# Mutational analysis of a nanobody designed against a Chitinophaga DUF2750 protein

The starting design was a 121-residue nanobody (VHH) that lay across helices and neighbouring strands of a DUF2750 domain-containing protein from Chitinophaga. All structures and binding outcomes described here were computed, and none was measured.

Target sequence: MVNQNYKINQKEIDSLINSSPETRFEYAVKRIADWEKVWTIVDDAGNIGMLTDEAKNVIFPLWPFEEFAKLCCKDEFQRFKPLAIELSEFLENYLPDYEKKGYKFSVLPLPTGKGEIMEISMFKVALDSELDRIE

Starting nanobody sequence: QWQLVESGGGLVQAGGSLRLSCTASGFDFSSNYMAWYRQTAGNEREWVAFILSSGTPYYAKSVKGRFTISRDNAKNTVYLQMNSLKPEDTAVYYCATRKPDPSGYGAIIYWGQGTPVTVSS

Predicted structure:
């Protein structure tokens, strides 16, 4: 029986520490497609830990695994905790709403480096390509 | 000083082909994804293709199968080969990449000056 609570091991985490934003983007797309979960961070009131850039774009942070999201729950986000979103719910409910609002994604941000910033449709095309490949 | 310079735009008949080029300087080209956007009059810019530093390309639905994005890291250049052009492909085409946001939380899209493409029917 496969353990549904498998956690990413420290060697895999370490291999992504200090990797480029693009390397983390490719890794995240593959792992999200494989595990069919998206992680983000939320506070006690249920507010997602959104970022903003200098142009005032709202940026949704996302991770392929809880352990990466947890690394970012410090400093100004210390009262935030990881939240899992099933991929079907993310694609059906989150993506259309956020795309309409003009939000962008930050893919696998870490304390050691910024996430890759992507338009939602660019992220969706990459994810769909990976989902098609593994079928 | 970051710079993106597009070239290769022009007037072409429907069904024809054009090849756009974009030469980059002032940043580590080989570590950045590159994208092509286009803008029609009165509309926001929309992406049509992007290519990761690994060489993996992606396409918007409207151009998939007709456009090919490629890069030459030794020349700091990204290309867009546009085949089977249609009048609705008429737009100003922009080369783009991400630039780190000084706020430290994200990145902004950095744009070239654009190269106009007109596809006549």
């Amino acid at each position: 029986m496969v353990n549904q609570n498998y956690k990413i091991n420290q060697k895999e985490i370490d291999s992504l520490i200090n990797s480029s934003p693009e390397t983390r983007f490719e890794y995240a797309v593959k792992r999200i497609a494989d595990w069919e979960k998206v992680w983000t961070i939320v506070d006690d009131a249920g507010n997602i830990g959104m970022l903003t850039d200098e142009a005032k774009n709202v940026i949704f942070p996302l991770w392929p695994f809880e352990e990466f999201a947890k690394l970012c729950c410090k400093d100004e986000f210390q009262r935030f905790k990881p939240l899992a979103i099933e991929l079907s719910e993310f694609l059906e409910n989150y993506l259309p709403d956020y795309e309409k609002k003009g939000y962008k994604f930050s893919v696998l941000p870490l304390p050691t480096g910024k996430g890759e910033i992507m338009e939602i449709s660019m992220f969706k095309v990459a994810l769909d390509s990976e989902l098609d490949r593994i079928e | 000083q970051w710079q993106l310079v597009e070239s290769g735009g022009g007037l072409v008949q429907a069904g024809g082909s054009l090849r756009l080029s974009c030469t980059a300087s002032g940043f580590d080209f080989s570590s950045n994804y590159m994208a092509w956007y286009r803008q029609t009059a009165g509309n926001e810019r929309e992406w049509v293709a992007f290519i990761l530093s690994s060489g993996t390309p992606y396409y918007a639905k409207s151009v998939k199968g007709r456009f090919t994005i490629s890069r030459d890291n030794a020349k700091n250049t990204v290309y867009l080969q546009m085949n089977s052009l249609k009048p609705e492909d008429t737009a100003v085409y922009y080369c783009a990449t991400r630039k780190p946001d000084p706020s430290g939380y994200g990145a902004i899209i950095y744009w070239g000056q654009g190269t106009p493409v007109t596809v006549s029917s």

Residues were numbered sequentially along each chain, not by an antibody scheme. In the binder's CDR2, Leu52 rested against target Glu22, Phe25 and Glu26, while Ser53 and Ser54 hydrogen-bonded to those glutamates. Binder Tyr33, Tyr37, Trp47, Phe50 and Tyr58 covered the target stretch from Glu116 to Ser129. CDR3 reached target Leu51, Asp53, Glu54 and Lys114, and its Arg98 formed a salt bridge with target Glu116. Each variant was compared with the baseline, the best design up to that point.

## 1. Ser54→Ile and Gly104→Phe

The variant combining Ser54→Ile and Gly104→Phe ranked far lower than the starting design. Isoleucine could not replace the serine's hydrogen bond to target Glu26. Phe104 met target Leu110 and Pro111, while the backbone hydrogen bond to target Lys114 passed from position 104 to binder Ser103. Neither mutation could be blamed individually, and both were discarded.

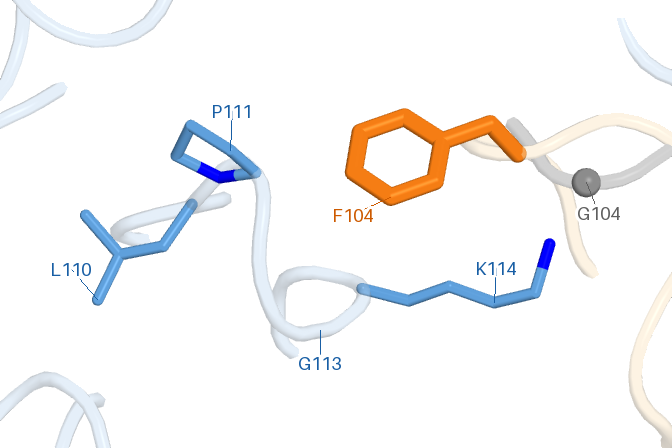
Gly104→Phe, with the old residue in gray, the new side chain in orange and target Leu110, Pro111, Gly113 and Lys114 in blue. Each close-up shows one of several predicted models, with close polar atoms joined by dashes; the discussion ignores those that don't recur across predictions.

## 2. Asp101→Thr

Asp101→Thr in CDR3 came out behind in the prediction. The aspartate had hydrogen-bonded to the backbone of target Glu54, despite lying near the negative charges of Asp53 and Glu54. Threonine removed the like-charge pairing and still bonded to Glu54, but no longer to its backbone, and binder Gly104 lost its bond to target Lys114.

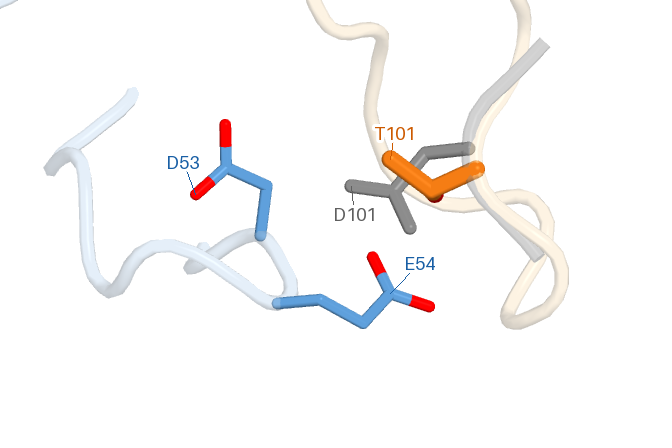
Asp101→Thr beside target Asp53 and Glu54.

## 3. Tyr58→His

Tyr58→His in CDR2 was predicted to be highly damaging. Tyrosine had lain along target Val125, Ala126 and Ser129, whereas histidine reached only Val125 and Ala126. Binder Leu52 also lost its packing against target Glu22. The smaller, more polar ring probably covered this helical surface less well.

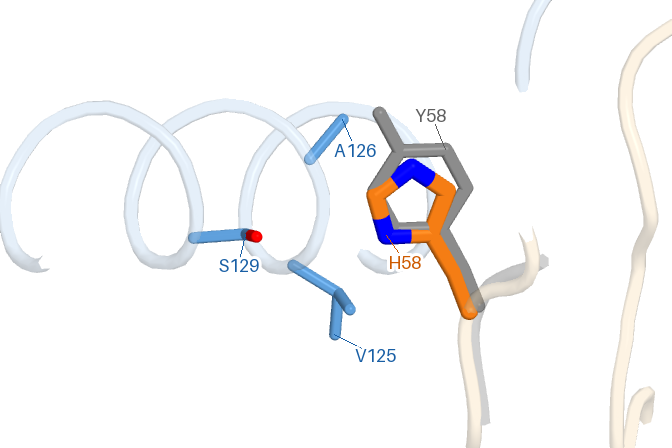
Tyr58→His with target Val125, Ala126 and Ser129.

## 4. Asp101→Ser

With Asp101→Ser, the modelled interface deteriorated. Serine hydrogen-bonded to target Glu54 but gave up the bond to its backbone and the packing against Asp53 and Glu54. The bond between binder Tyr105 and target Glu76 also disappeared. As with threonine, relief of charge repulsion apparently did not repay the losses.

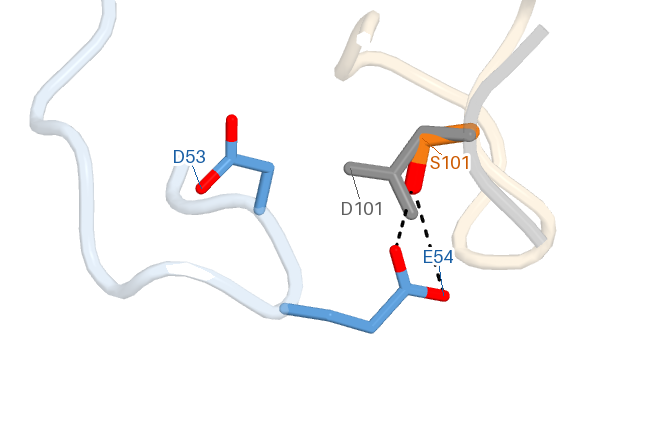
Asp101→Ser next to target Asp53 and Glu54.

## 5. Ser53→Ile

The CDR2 mutation Ser53→Ile ranked far below the baseline. Serine had engaged target Glu22 through both its backbone and its hydroxyl. Isoleucine kept the backbone bond but set a hydrocarbon against the glutamate, probably a poor exchange beside a carboxylate. Binder Tyr37 also lost its packing against target Glu119.

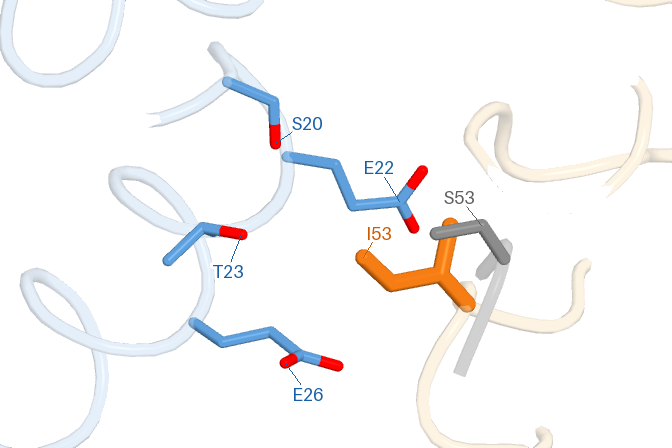
Ser53→Ile among target Ser20, Glu22, Thr23 and Glu26.

## 6. Tyr33→Lys

In CDR1, Tyr33→Lys was predicted to be deleterious. Lysine formed a salt bridge with target Glu116 but surrendered the ring's packing against Glu116 and Met122, and binder Phe50 lost contact with target Met118. Aromatic coverage seemed to matter more here than an added charge pair.

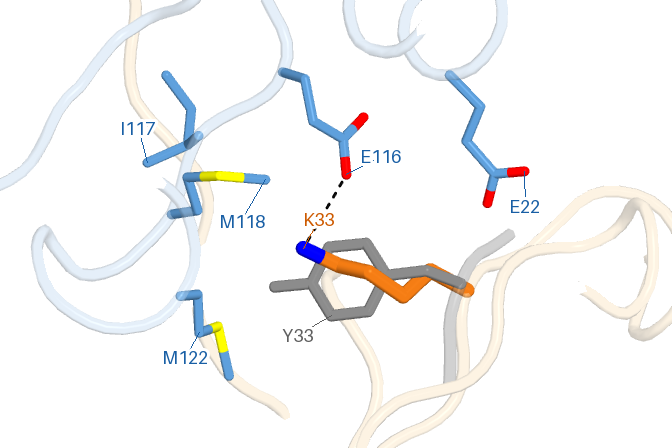
Tyr33→Lys with target Glu22, Glu116, Ile117, Met118 and Met122.

## 7. Tyr105→Val

Tyr105→Val in CDR3 came out ahead in the prediction and was carried forward. Valine gave up the tyrosine's hydrogen bond to target Glu76, but stayed against Leu51 and also met Asp53. In CDR2, Thr56 gained a hydrogen bond to target Glu26. A compact side chain may have fitted more easily against this target strand.

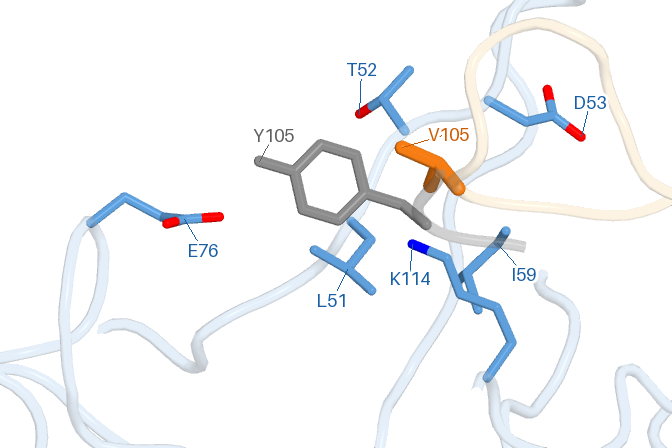
Tyr105→Val near target Leu51, Asp53, Ile59 and Glu76.

## 8. Gly104→Glu

Gly104→Glu ranked lower than the new baseline. The glycine backbone had hydrogen-bonded to target Lys114, whereas glutamate only grazed that lysine and formed no salt bridge. The loop may have depended on a conformation most accessible to glycine.

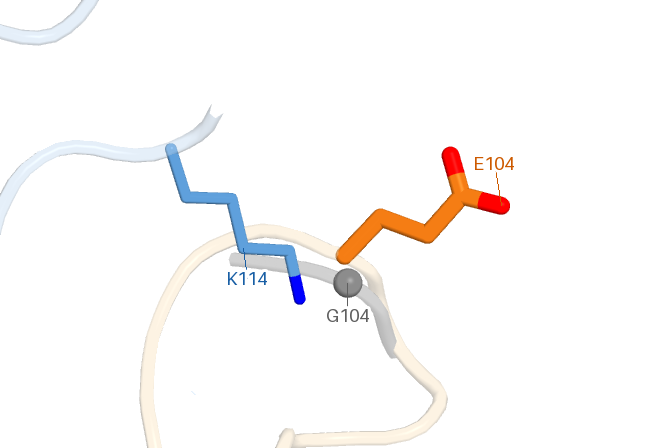
Gly104→Glu beside target Lys114.

## 9. Val105→Asp

Val105→Asp was predicted to be neutral, and valine was retained. Aspartate remained against target Leu51 and added a bond between its backbone and that of target Thr52, while binder Arg98 lost its salt bridge to target Glu116. Gains and losses may have cancelled, and the position did not appear to require a hydrophobic residue.

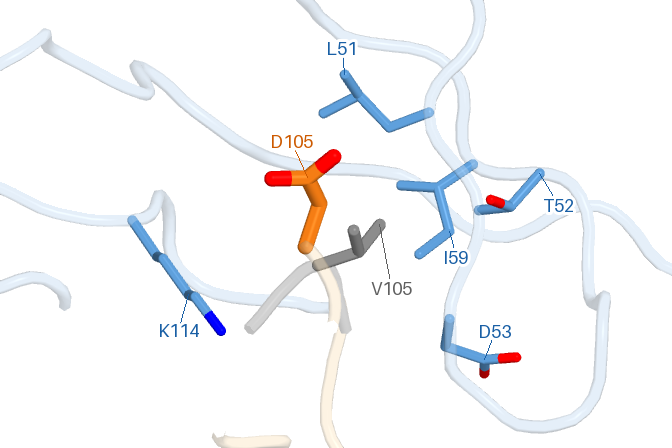
Val105→Asp with target Leu51, Thr52 and Asp53.

## 10. Arg98→Pro and Pro102→Gly

When Arg98→Pro and Pro102→Gly were made together, the modelled interface improved, and both entered the baseline. Pro98 gave up the salt bridge and scarcely reached target Glu116, while Gly102 turned a marginal contact with target Glu54 into a backbone hydrogen bond. Binder Pro100 and Ser103 gained packing against target Lys114 and Asp53, respectively, although binder Tyr33, Thr56 and Gly104 lost hydrogen bonds. Redistributing rigidity along CDR3 may have helped, but neither mutation was tested alone.

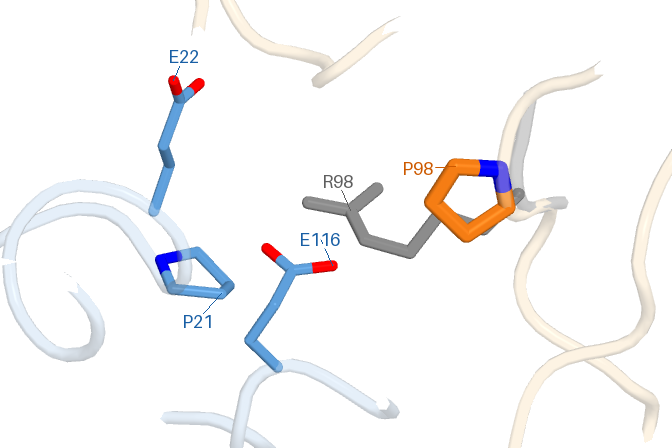
Arg98→Pro with target Pro21, Glu22 and Glu116.

## 11. Ile108→Gln

The Ile108→Gln variant ranked higher and became the baseline. Isoleucine had made no persistent contact with the target, whereas glutamine hydrogen-bonded to target Asp53, a natural partner for its amide and a plausible source of the gain. The backbone of binder Ala107 also bonded to target Lys104, and binder Tyr33 and Thr56 recovered their bonds to target Glu22 and Glu26.

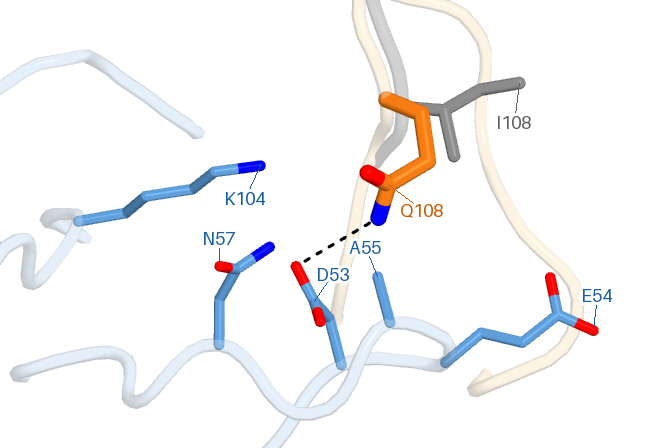
Ile108→Gln among target Asp53, Glu54, Ala55, Asn57 and Lys104.

## 12. Gly106→Pro

With Gly106→Pro, the modelled interface deteriorated sharply. Glycine had lightly brushed target Asp53, Ile59, Lys114 and Ile117. Proline settled against Ile59, but binder Asp101 lost its bond to the target Glu54 backbone, and binder Thr56 its bond to target Glu26. The constrained proline backbone may have distorted CDR3.

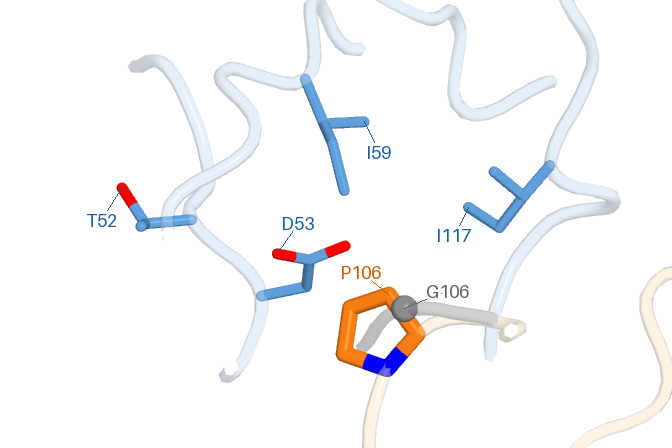
Gly106→Pro near target Thr52, Asp53, Ile59 and Ile117.

## 13. Leu52→Val

In the binder's CDR2, Leu52→Val was predicted to be tolerated, ranking about level with the baseline, and was not kept. Valine preserved the packing against target Glu22, Phe25 and Glu26, although binder Thr56 lost its bond to Glu26. The shorter aliphatic side chain appeared sufficient for this patch.

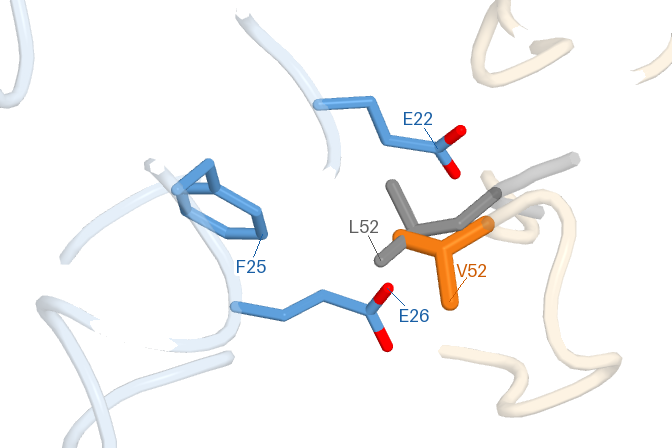
Leu52→Val facing target Glu22, Phe25 and Glu26.

## 14. Asp101→Ser

Asp101→Ser, now made in the altered CDR3, came out far behind in the prediction. Serine again bonded to target Glu54 without holding its backbone. This time binder Ser103 also lost its packing against target Asp53 and Glu54, and binder Thr56 its bond to target Glu26. The larger penalty suggested that the altered loop relied more heavily on aspartate.

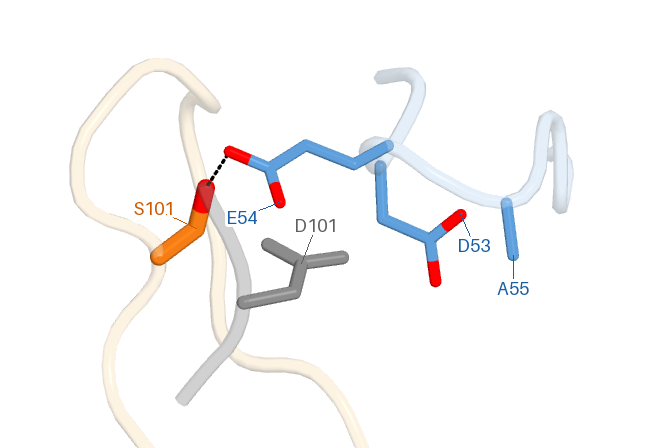
Asp101→Ser with target Asp53, Glu54 and Ala55.

## 15. Asp101→Leu

Asp101→Leu was predicted to be strongly deleterious. Leucine lay against target Asp53 and Glu54, but its side chain could not hydrogen-bond, and binder Tyr33, Phe50 and Thr56 also lost contacts. Every replacement of Asp101 had removed the bond to the Glu54 backbone, suggesting that this bond outweighed the nearby like charges.

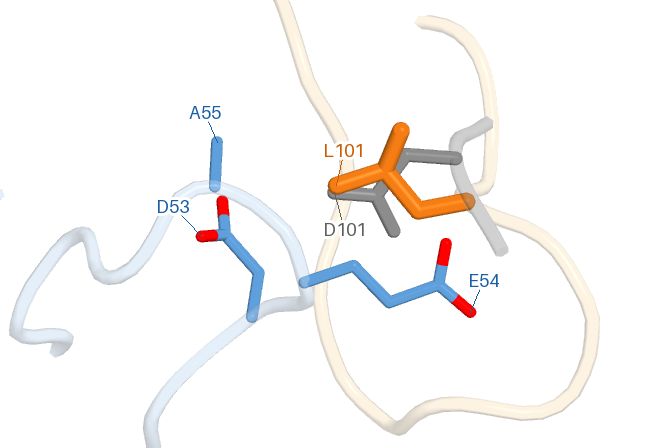
Asp101→Leu beside target Asp53, Glu54 and Ala55.

## 16. Tyr59→Leu

Tyr59→Leu left the ranking essentially unchanged, and the baseline stood. Both residues made only glancing contact with target Val125, consistent with a peripheral role for this CDR2 position.

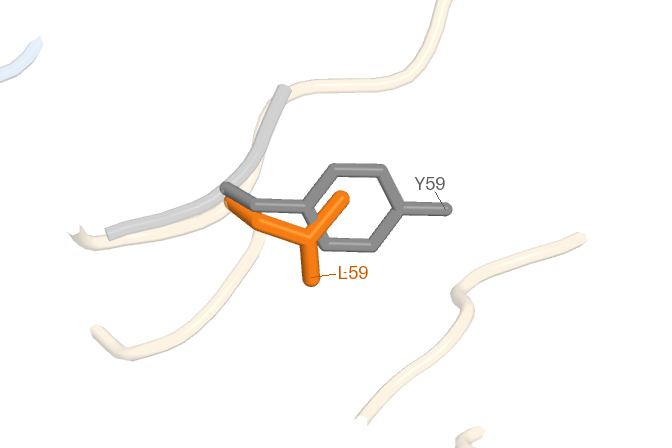
Tyr59→Leu, with no target residue close enough to be drawn.

## Final design and target preferences

The best design was variant 11, which carried Arg98→Pro, Pro102→Gly, Tyr105→Val and Ile108→Gln. It ranked far higher than the starting design, and its interface was predicted with confidence.

Final nanobody sequence: QWQLVESGGGLVQAGGSLRLSCTASGFDFSSNYMAWYRQTAGNEREWVAFILSSGTPYYAKSVKGRFTISRDNAKNTVYLQMNSLKPEDTAVYYCATPKPDGSGVGAQIYWGQGTPVTVSS

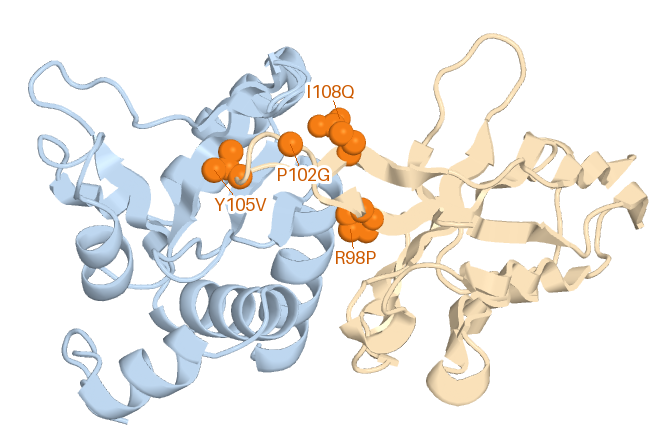
The final complex, with the target in pale blue, the binder in pale orange and side chains that differ from the start as orange spheres.

Against the target helices, the predictions favored aromatic coverage from binder Tyr33 and Tyr58, leucine or valine at position 52, and a small hydrogen-bond donor at 53 facing target Glu22. Binder Ser54 and Thr56 bonded to target Glu26, and binder Tyr37, Trp47 and Phe50 completed the surface around target Met118 to Val125, although none of these was tested individually.

In CDR3, the predictions favored Asp101 holding the target Glu54 backbone, Pro98 together with Gly102, glycines at 104 and 106, a compact residue such as valine or aspartate at 105, and Gln108 facing target Asp53. They argued against trading the contacting tyrosines at 33 and 58 for smaller or charged residues, replacing hydrogen-bonding side chains with hydrocarbons beside the target's acidic residues, stiffening position 106, or removing Asp101 merely because it lay near like charges.